# A helical minibinder for a RelE/StbE family toxin

The site considered here, on a RelE/StbE family addiction module toxin from Actinomycetes, poses a problem of mixed chemistry. Acidic and basic side chains lie close together across a strand, a helix and nearby loops, with nonpolar groups among them. A partner has to cover the nonpolar surface while compensating each charge that it removes from water.

Target sequence: MSVRWSIEFSEEVRIWYAGLTPTGKASTDRVLERLALQGNMLRMPHSRPLGDGLHELRFSCENVNRRITYVFDPDRRVVTLTTFRKQRQNERTEVLRARRAQAAHEASRHAEEKNGRRS

Starting binder, 92 residues: MSIAERYMRKFAASLDRIVRKYGSEAEARYQAYRSRERFLDQALSETFEELRRRGLSEGEAKRVLRERHRRLERRFMRLQRGAMRRVRRKLA

Predicted starting complex, target first:
Amino acid sequence: MSVRWSIEFSEEVRIWYAGLTPTGKASTDRVLERLALQGNMLRMPHSRPLGDGLHELRFSCENVNRRITYVFDPDRRVVTLTTFRKQRQNERTEVLRARRAQAAHEASRHAEEKNGRRS
Amino acid sequence: MSIAERYMRKFAASLDRIVRKYGSEAEARYQAYRSRERFLDQALSETFEELRRRGLSEGEAKRVLRERHRRLERRFMRLQRGAMRRVRRKLA
């Protein structure tokens, strides 16, 4: 069974991606393809669970250690949230920021589900 | 024709194909979603390149992209909702 997950970019991730060089886009595309094919089976070193359904994708892009945070939504969707360059002491701050984005995404999805059911 | 209008036309055309091709609302919705994401990415990448050619710095260009993304996404969602209504009518 070749079940493939779709990848949805948040605004932050989409804007970051749009500014990459062609080489940077190619590197990112390879990592995202692995995530799309493996979904919730993707493990370290490529993905790390952060708890409460939050995950981080881990890779090198344009010579920096890049992270993209994401969640799994219904219907085999991977929804990206934030992106950051990994630095010595920034992980706690970036994880908190990602949890805020997760909460905002979940609230937005619930609102859309109500409107979609009514429409 | 602006970049936004070109991608609006491309997305609308893809929605027309999806409405004709898929016999279930769930599959049509999934395909419309994937198409929307693809065309949003392409539109923003092309817009970024255009803004850089006009001399905007990377930071300036990304600030403009945020607003352009929000506008284009709203327009795409309107098209997608219309297409999903057509799918539901076809299947009723």
């Amino acid at each position: 069974m070749s079940v493939r997950w779709s990848i949805e970019f948040s605004e932050e991730v989409r804007i970051w991606y749009a500014g990459l060089t062609p080489t940077g886009k190619a590197s990112t595309d390879r990592v995202l393809e692995r995530l799309a094919l493996q979904g919730n089976m993707l493990r370290m070193p490529h993905s790390r669970p952060l708890g409460d359904g939050l995950h981080e994708l881990r890779f090198s892009c344009e010579n920096v250690n890049r992270r993209i945070t994401y969640v799994f939504d219904p219907d085999r969707r991977v929804v990206t949230l934030t992106t950051f360059r990994k630095q010595r002491q920034n992980e706690r701050t970036e994880v908190l920021r990602a949890r805020r984005a997760q909460a905002a995404h979940e609230a937005s999805r619930h609102a859309e589900e109500k409107n979609g059911r009514r429409s | 024709m602006s970049i936004a209008e070109r991608y609006m036309r491309k997305f609308a055309a893809s929605l027309d194909r999806i409405v004709r091709k898929y016999g279930s609302e769930a599959e049509a919705r999934y395909q419309a979603y994937r198409s929307r994401e693809r065309f949003l990415d392409q539109a923003l990448s092309e817009t970024f390149e255009e803004l850089r050619r006009r001399g905007l710095s990377e930071g300036e260009a990304k600030r403009v992209l945020r607003e352009r993304h929000r506008r284009l996404e709203r327009r795409f969602m309107r098209l997608q909702r219309g297409a999903m209504r057509r799918v539901r009518r076809k299947l009723a």

The binder faces the site with its second and third helices. All structures and effects described here come from computation, and none from experiment. Each design changes the running best, which at first is the starting binder, and its changes are carried forward only if it scores above that reference.

1. Arg34Glu reverses a charge on the binder's second helix, where the arginine lies near the similarly charged Arg4 of the target. Predicted binding is greatly reduced, and the model finds no reliable arrangement for the complex. Replacing a repulsion with a possible attraction would ordinarily help, so this local contact does not explain the result.

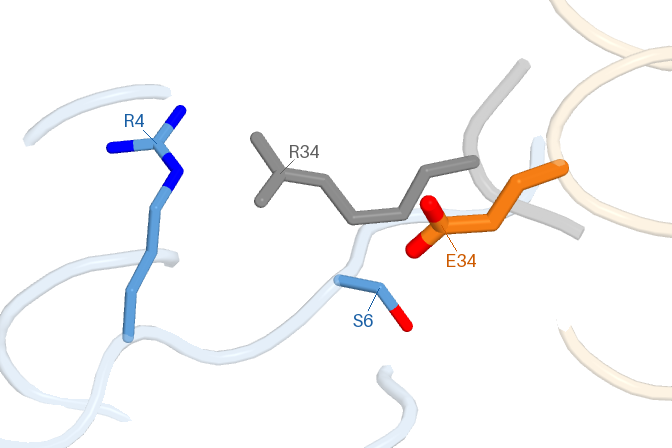
Arg34Glu near target Arg4 and Ser6, with the old side chain in gray, the new one in orange and the target residues in blue. Only one of the repeated predictions is pictured each time, with dashes for its possible hydrogen bonds; some don't hold up in repeat predictions, and the text doesn't count them.

2. Ser45Ala, in the second helix, is paired with Arg88Val, in the third. The serine grazes target Ala18 and Lys25, and the arginine grazes target Ser119. The design scores far below the running best. Ala45 keeps the same marginal contacts, while Val88 has no persistent partner on the target. Such small differences do not account for the loss, which cannot be assigned to either change.

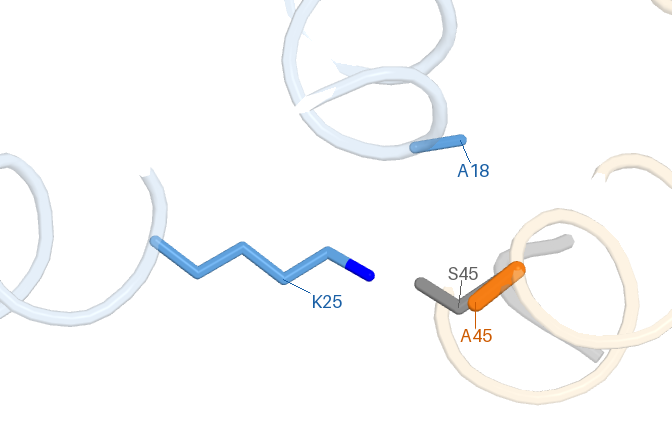
Ser45Ala with target Ala18 and Lys25.

3. Phe48Ala removes a second-helix ring that rests on Ala18 and Gly19 of the target helix. This design is predicted to bind much more weakly, and its position on the target becomes uncertain. Alanine and glycine leave a helix surface open to a broad side chain, and a methyl group is probably too short to cover it.

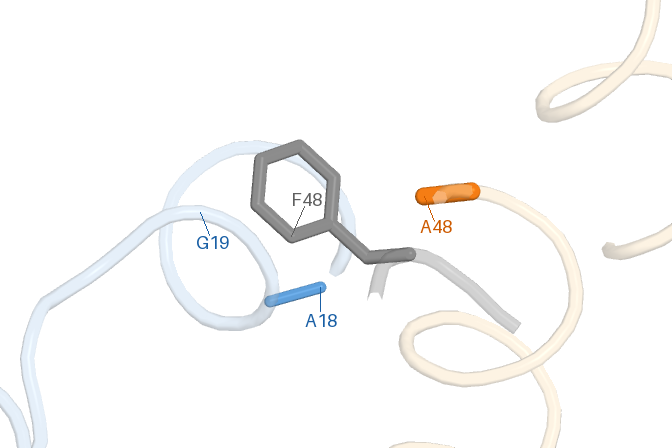
Phe48Ala opposite target Ala18 and Gly19.

4. Glu37Tyr replaces a second-helix acid that forms a salt bridge with target Arg14, hydrogen bonds to the backbone of target Phe9 and lies against target Glu8, a like charge. The change is predicted to weaken binding. Tyrosine touches the same residues without the polar bonds, and binder Arg66 loses its salt bridge to target Glu11. The carboxylate's bonds appear to be worth more than relief from the neighboring acid.

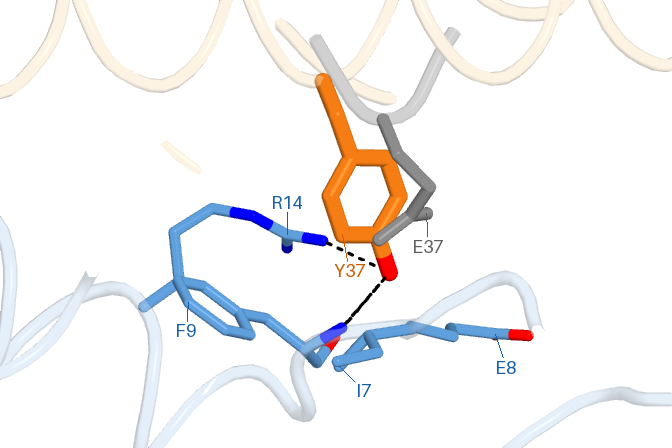
Glu37Tyr among target Ile7, Glu8, Phe9 and Arg14.

5. Leu40Ile and Lys62Ala alter both contact helices. Leu40, on the second, lies against target Arg14, and Lys62, on the third, against target Ile15. By the model, the design is far less likely to bind, and no dependable complex emerges. Branching nearer the backbone at position 40 or shortening at position 62 could spoil the packing, but the pair does not separate these effects.

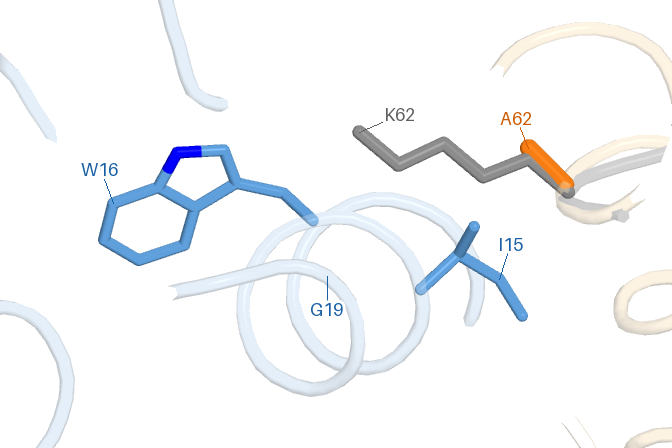
Lys62Ala with target Ile15, Trp16 and Gly19.

6. Lys62Val changes only the lysine that meets target Ile15. Predicted binding is sharply reduced, with no well-defined placement of the binder. The methylene groups of lysine form a long nonpolar arm, and valine may lack the reach to replace it. Valine also removes the charge and is less suited to a helix.

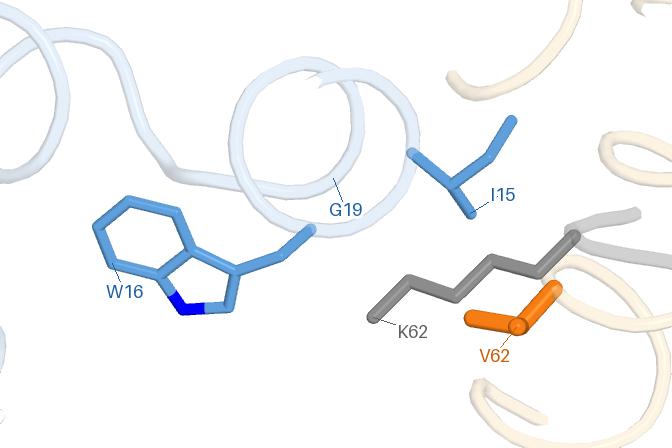
Lys62Val with target Ile15, Trp16 and Gly19.

7. Met8Ile is combined with Arg34Lys. Met8, in the first helix, has no lasting contact with the target, whereas Arg34 sits near target Arg4. The design is predicted to bind more tightly and becomes the running best. Neither new residue steadily touches the target, but binder Tyr33 gains a hydrogen bond to the backbone of target Glu8. Lysine may ease the repulsion while keeping a positive charge that glutamate lacked in design 1, although the contribution of Ile8 cannot be separated out.

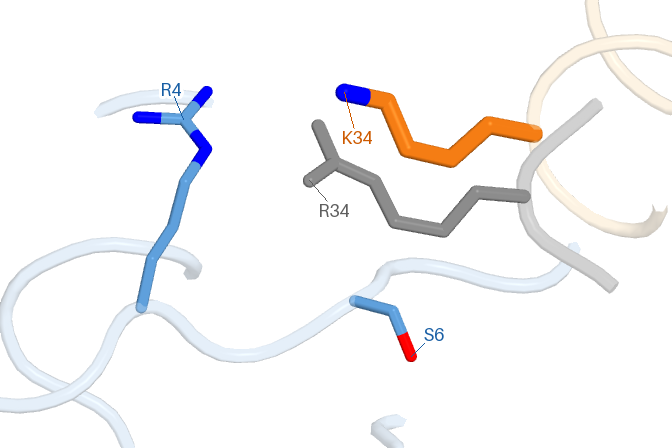
Arg34Lys near target Arg4 and Ser6.

8. Arg66Tyr replaces a third-helix arginine that pairs with the charge of target Glu11 and leans on target Ile15. Predicted binding is essentially unchanged, and the arginine stays. The ring lies against both residues, while binder Tyr33 and Glu37 lose their hydrogen bonds to the target backbone and Tyr33 leaves target Ser6. The new packing may roughly offset these losses and that of the salt bridge.

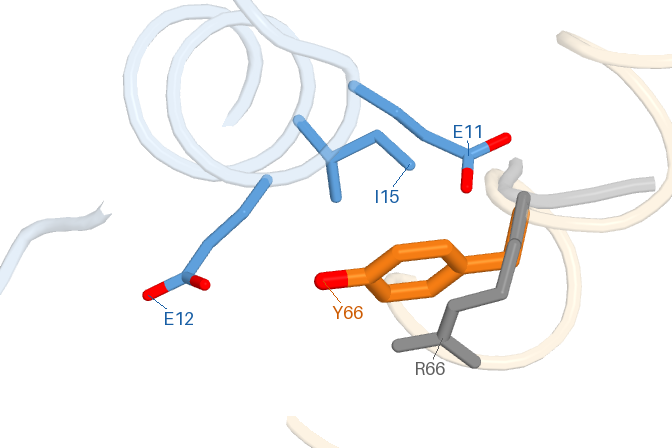
Arg66Tyr beside target Glu11, Glu12 and Ile15.

9. Leu44Phe enlarges a second-helix residue in contact with target Arg14. Predicted binding is improved, and the change joins the running best. Phe44 still meets Arg14, and binder Tyr30 now reaches target Ser6. Hydrogen bonds from binder Tyr33 to the target Ile7 backbone and from binder His69 to Arg14 are lost, as is the packing of binder Arg70 against target Glu11. An aromatic face plausibly suits the long chain and flat cationic head of arginine better than leucine does.

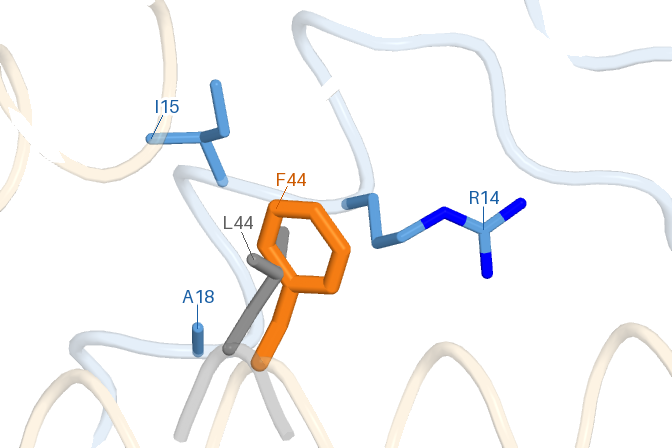
Leu44Phe with target Arg14, Ile15 and Ala18.

10. Tyr33Trp and His69Phe exchange one ring for another on each contact helix. Tyr33 covers Ser6 and Glu8 of the target strand and hydrogen bonds to the side chain and backbone of Glu8, while His69 touches target Glu11. Together the changes are predicted to weaken binding greatly. Trp33 rests on target Glu8 and Arg77 without those hydrogen bonds, and Phe69 makes no sustained contact. The loss of polar bonding groups at either position could be responsible.

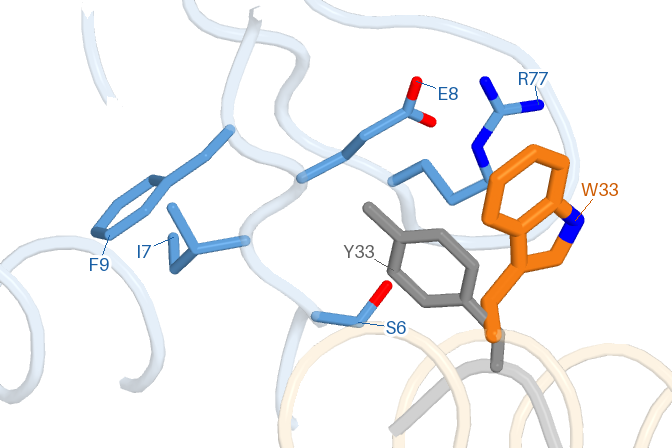
Tyr33Trp with target Ser6, Ile7, Glu8, Phe9 and Arg77.

11. Arg36Val removes a second-helix positive charge that lies close to target Arg14. The design scores far below the running best and cannot be placed with confidence. The apparently repulsive contact offers no explanation. The arginine may help balance nearby acids, or valine may unsettle the helix.

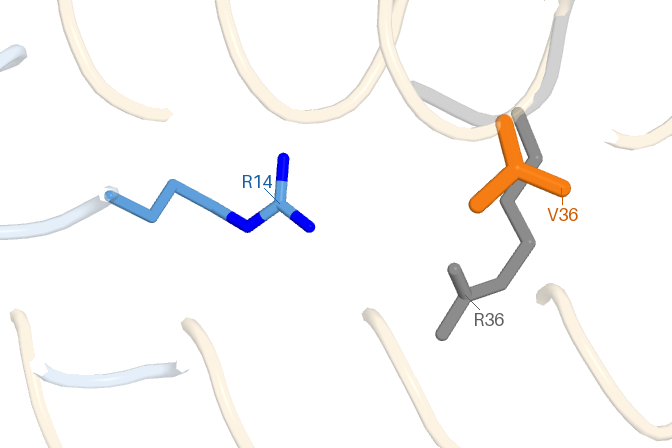
Arg36Val laid onto the earlier design's pose, beside target Arg14.

12. Tyr33Arg and Ser45Phe both fall in the second helix. Tyr33 engages target Ser6 and Glu8, and Ser45 in this running best hydrogen bonds to target Lys25. The model makes binding much less likely and gives no trustworthy geometry. Each change removes a hydrogen-bonding hydroxyl, and the ring at position 45 adds considerable bulk, but this design alone cannot show which matters.

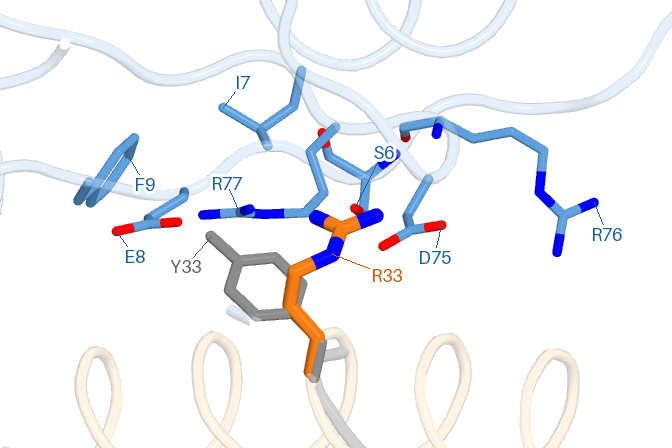
Tyr33Arg laid onto the earlier design's pose, with target Ser6 to Phe9 and Asp75 to Arg77.

13. Glu37Gln substitutes an amide for the carboxylate that bonds to target Arg14 and the backbone of target Phe9. The design is predicted to bind more weakly. Glutamine hydrogen bonds to Arg14 but loses the salt bridge, the backbone bond and the contact with target Glu8. Since the shape is nearly conserved, this result and design 4 suggest that the negative charge itself matters.

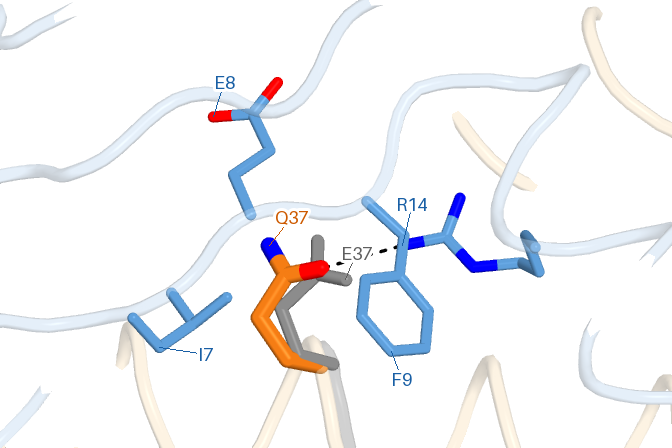
Glu37Gln among target Ile7, Glu8, Phe9 and Arg14.

14. Arg29Pro changes a second-helix residue that only brushes target Asp75. Predicted binding is reduced. Proline keeps no regular contact with the target. Because so little contact is lost, the likelier cause is the backbone, as proline lacks an amide hydrogen and can distort a helix.

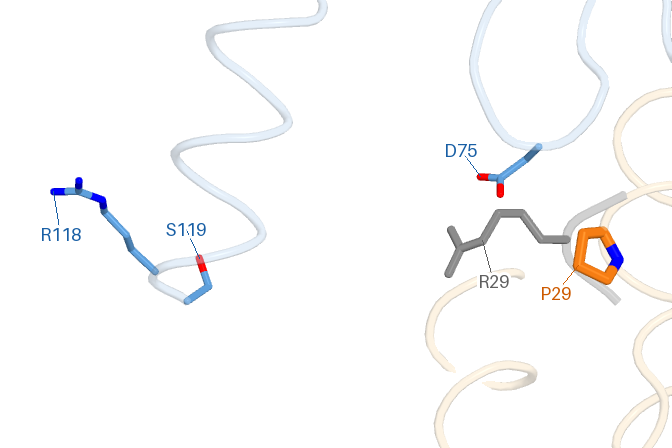
Arg29Pro near target Asp75, Arg118 and Ser119.

15. Tyr30Lys and Glu49Arg add positive charge to the second helix. Tyr30 lies on target Ser6, and Glu49 has no steady partner across the interface. The design scores below the running best. Lys30 gives up the Ser6 contact, and Arg49 comes near the like charge of target Lys25. Lost packing, new repulsion or both may be the cause.

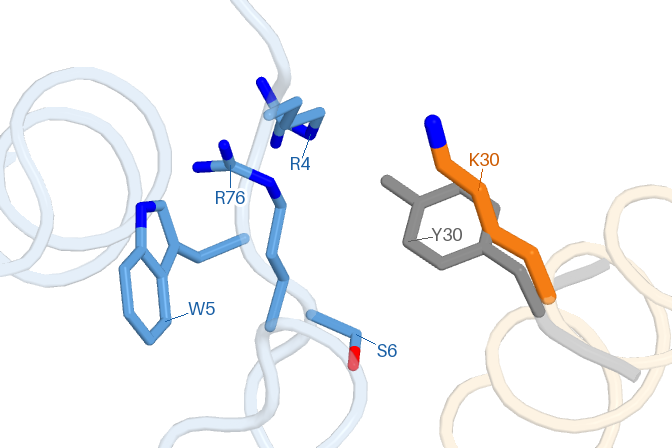
Tyr30Lys with target Arg4, Trp5, Ser6 and Arg76.

16. Arg66Asp puts a short acid in place of the third-helix arginine, which now rests on target Ile15. Much weaker binding is predicted, and the complex has no settled arrangement. Tyrosine is tolerated here in design 8, so a positive charge seems dispensable. Aspartate probably falls short of Ile15 and may also repel target Glu11.

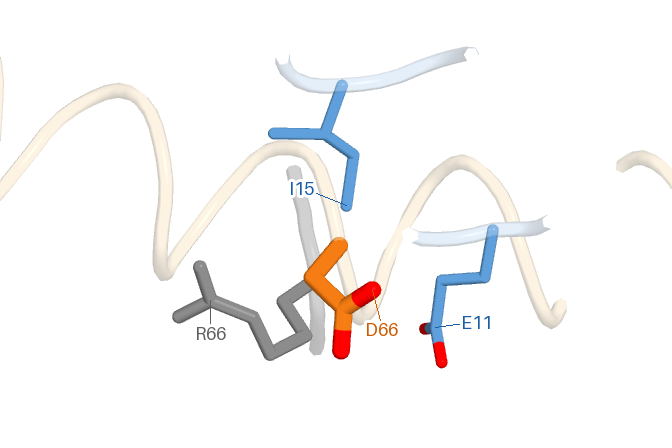
Arg66Asp laid onto the earlier design's pose, with target Glu11 and Ile15.

17. Tyr33Arg is made alone, replacing the ring that covers target Ser6 and hydrogen bonds to target Glu8. The change is predicted to strengthen binding and is carried forward. Arg33 forms a salt bridge with target Asp75, hydrogen bonds to the target backbone at Asp75 and Ser119, and lies against target Ser6 and Arg77, despite the latter's like charge. Binder Arg36 now pairs with Glu8, binder His69 regains its hydrogen bond to target Arg14, and binder Met77 meets Ser119, although binder Ser45 loses its bond to target Lys25. The wider polar network probably explains the gain. The comparison also implicates Ser45Phe in the loss in design 12, at least alongside Arg33.

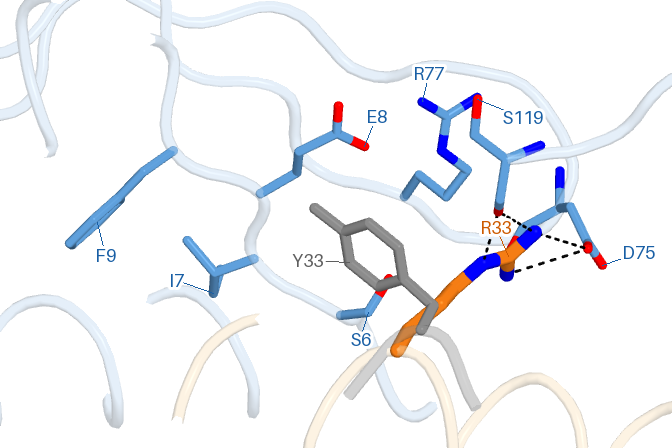
Tyr33Arg with target Ser6 to Phe9, Asp75, Arg77 and Ser119.

18. His69Arg and Met77Tyr enlarge residues of the third helix. His69 touches target Glu11 and hydrogen bonds to target Arg14, and Met77 contacts target Ser119. Predicted binding is greatly reduced, leaving the binder's orientation unresolved. Arg69 might repel Arg14, or Tyr77 might crowd the end of the target chain, but neither change is tested alone.

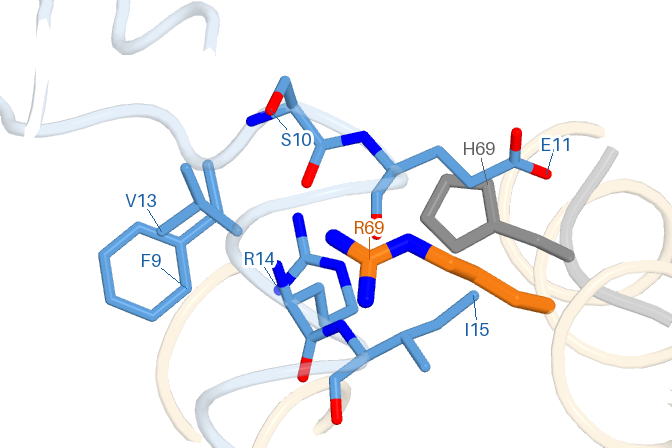
His69Arg laid onto the earlier design's pose, with target residues including Phe9, Glu11, Arg14 and Ile15.

19. Phe44His substitutes a smaller, polar ring for the one lying against target Arg14. By the model, this design is far less likely to bind, and no credible complex is found. Since both leucine and phenylalanine support the interface, the position appears to need nonpolar bulk, and aromaticity alone seems insufficient.

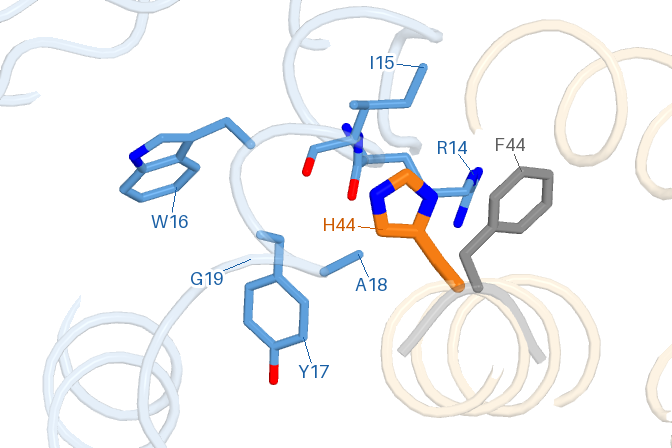
Phe44His laid onto the earlier design's pose, with target Arg14 to Gly19.

The best design overall is design 17, which carries Met8Ile, Tyr33Arg, Arg34Lys and Leu44Phe. It is predicted to bind much more tightly than the starting binder, and its interface is modelled with confidence.

Final sequence: MSIAERYIRKFAASLDRIVRKYGSEAEARYQARKSRERFLDQAFSETFEELRRRGLSEGEAKRVLRERHRRLERRFMRLQRGAMRRVRRKLA

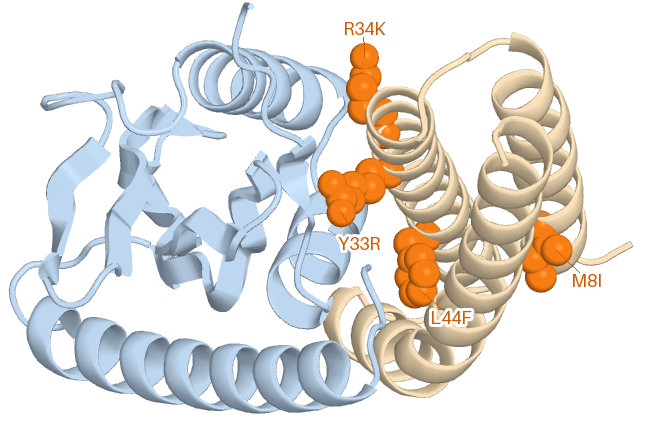
The final complex, with the target in pale blue, the binder in pale orange and the side chains that differ from the start as orange spheres.

The predictions favor a binder that surrounds target Arg14 with both negative charge and nonpolar surface. Binder Glu37 and Asp41 supply the salt bridges, and Leu40 and Phe44 the cover, although Asp41 is never varied and Leu40 never alone. Farther along the target helix, Ala18 and Gly19 suit a broad side chain such as binder Phe48, and target Ile15 suits long or large side chains at binder positions 62 and 66. Toward the target's strand and loops, the favored arrangement has binder Arg33 reaching Asp75, binder Arg36 pairing with Glu8, and binder Tyr30 covering Arg4 and Ser6.

The predictions disfavor a neutral residue at binder position 37, a polar ring at 44, short side chains at 36, 48, 62 or 66, an acid at 34, proline at 29 and probably a bulky ring at 45. They also caution against removing a charge merely because a like charge is nearby, since the designs that neutralize or reverse it at positions 34, 36 and 37 all score below the running best.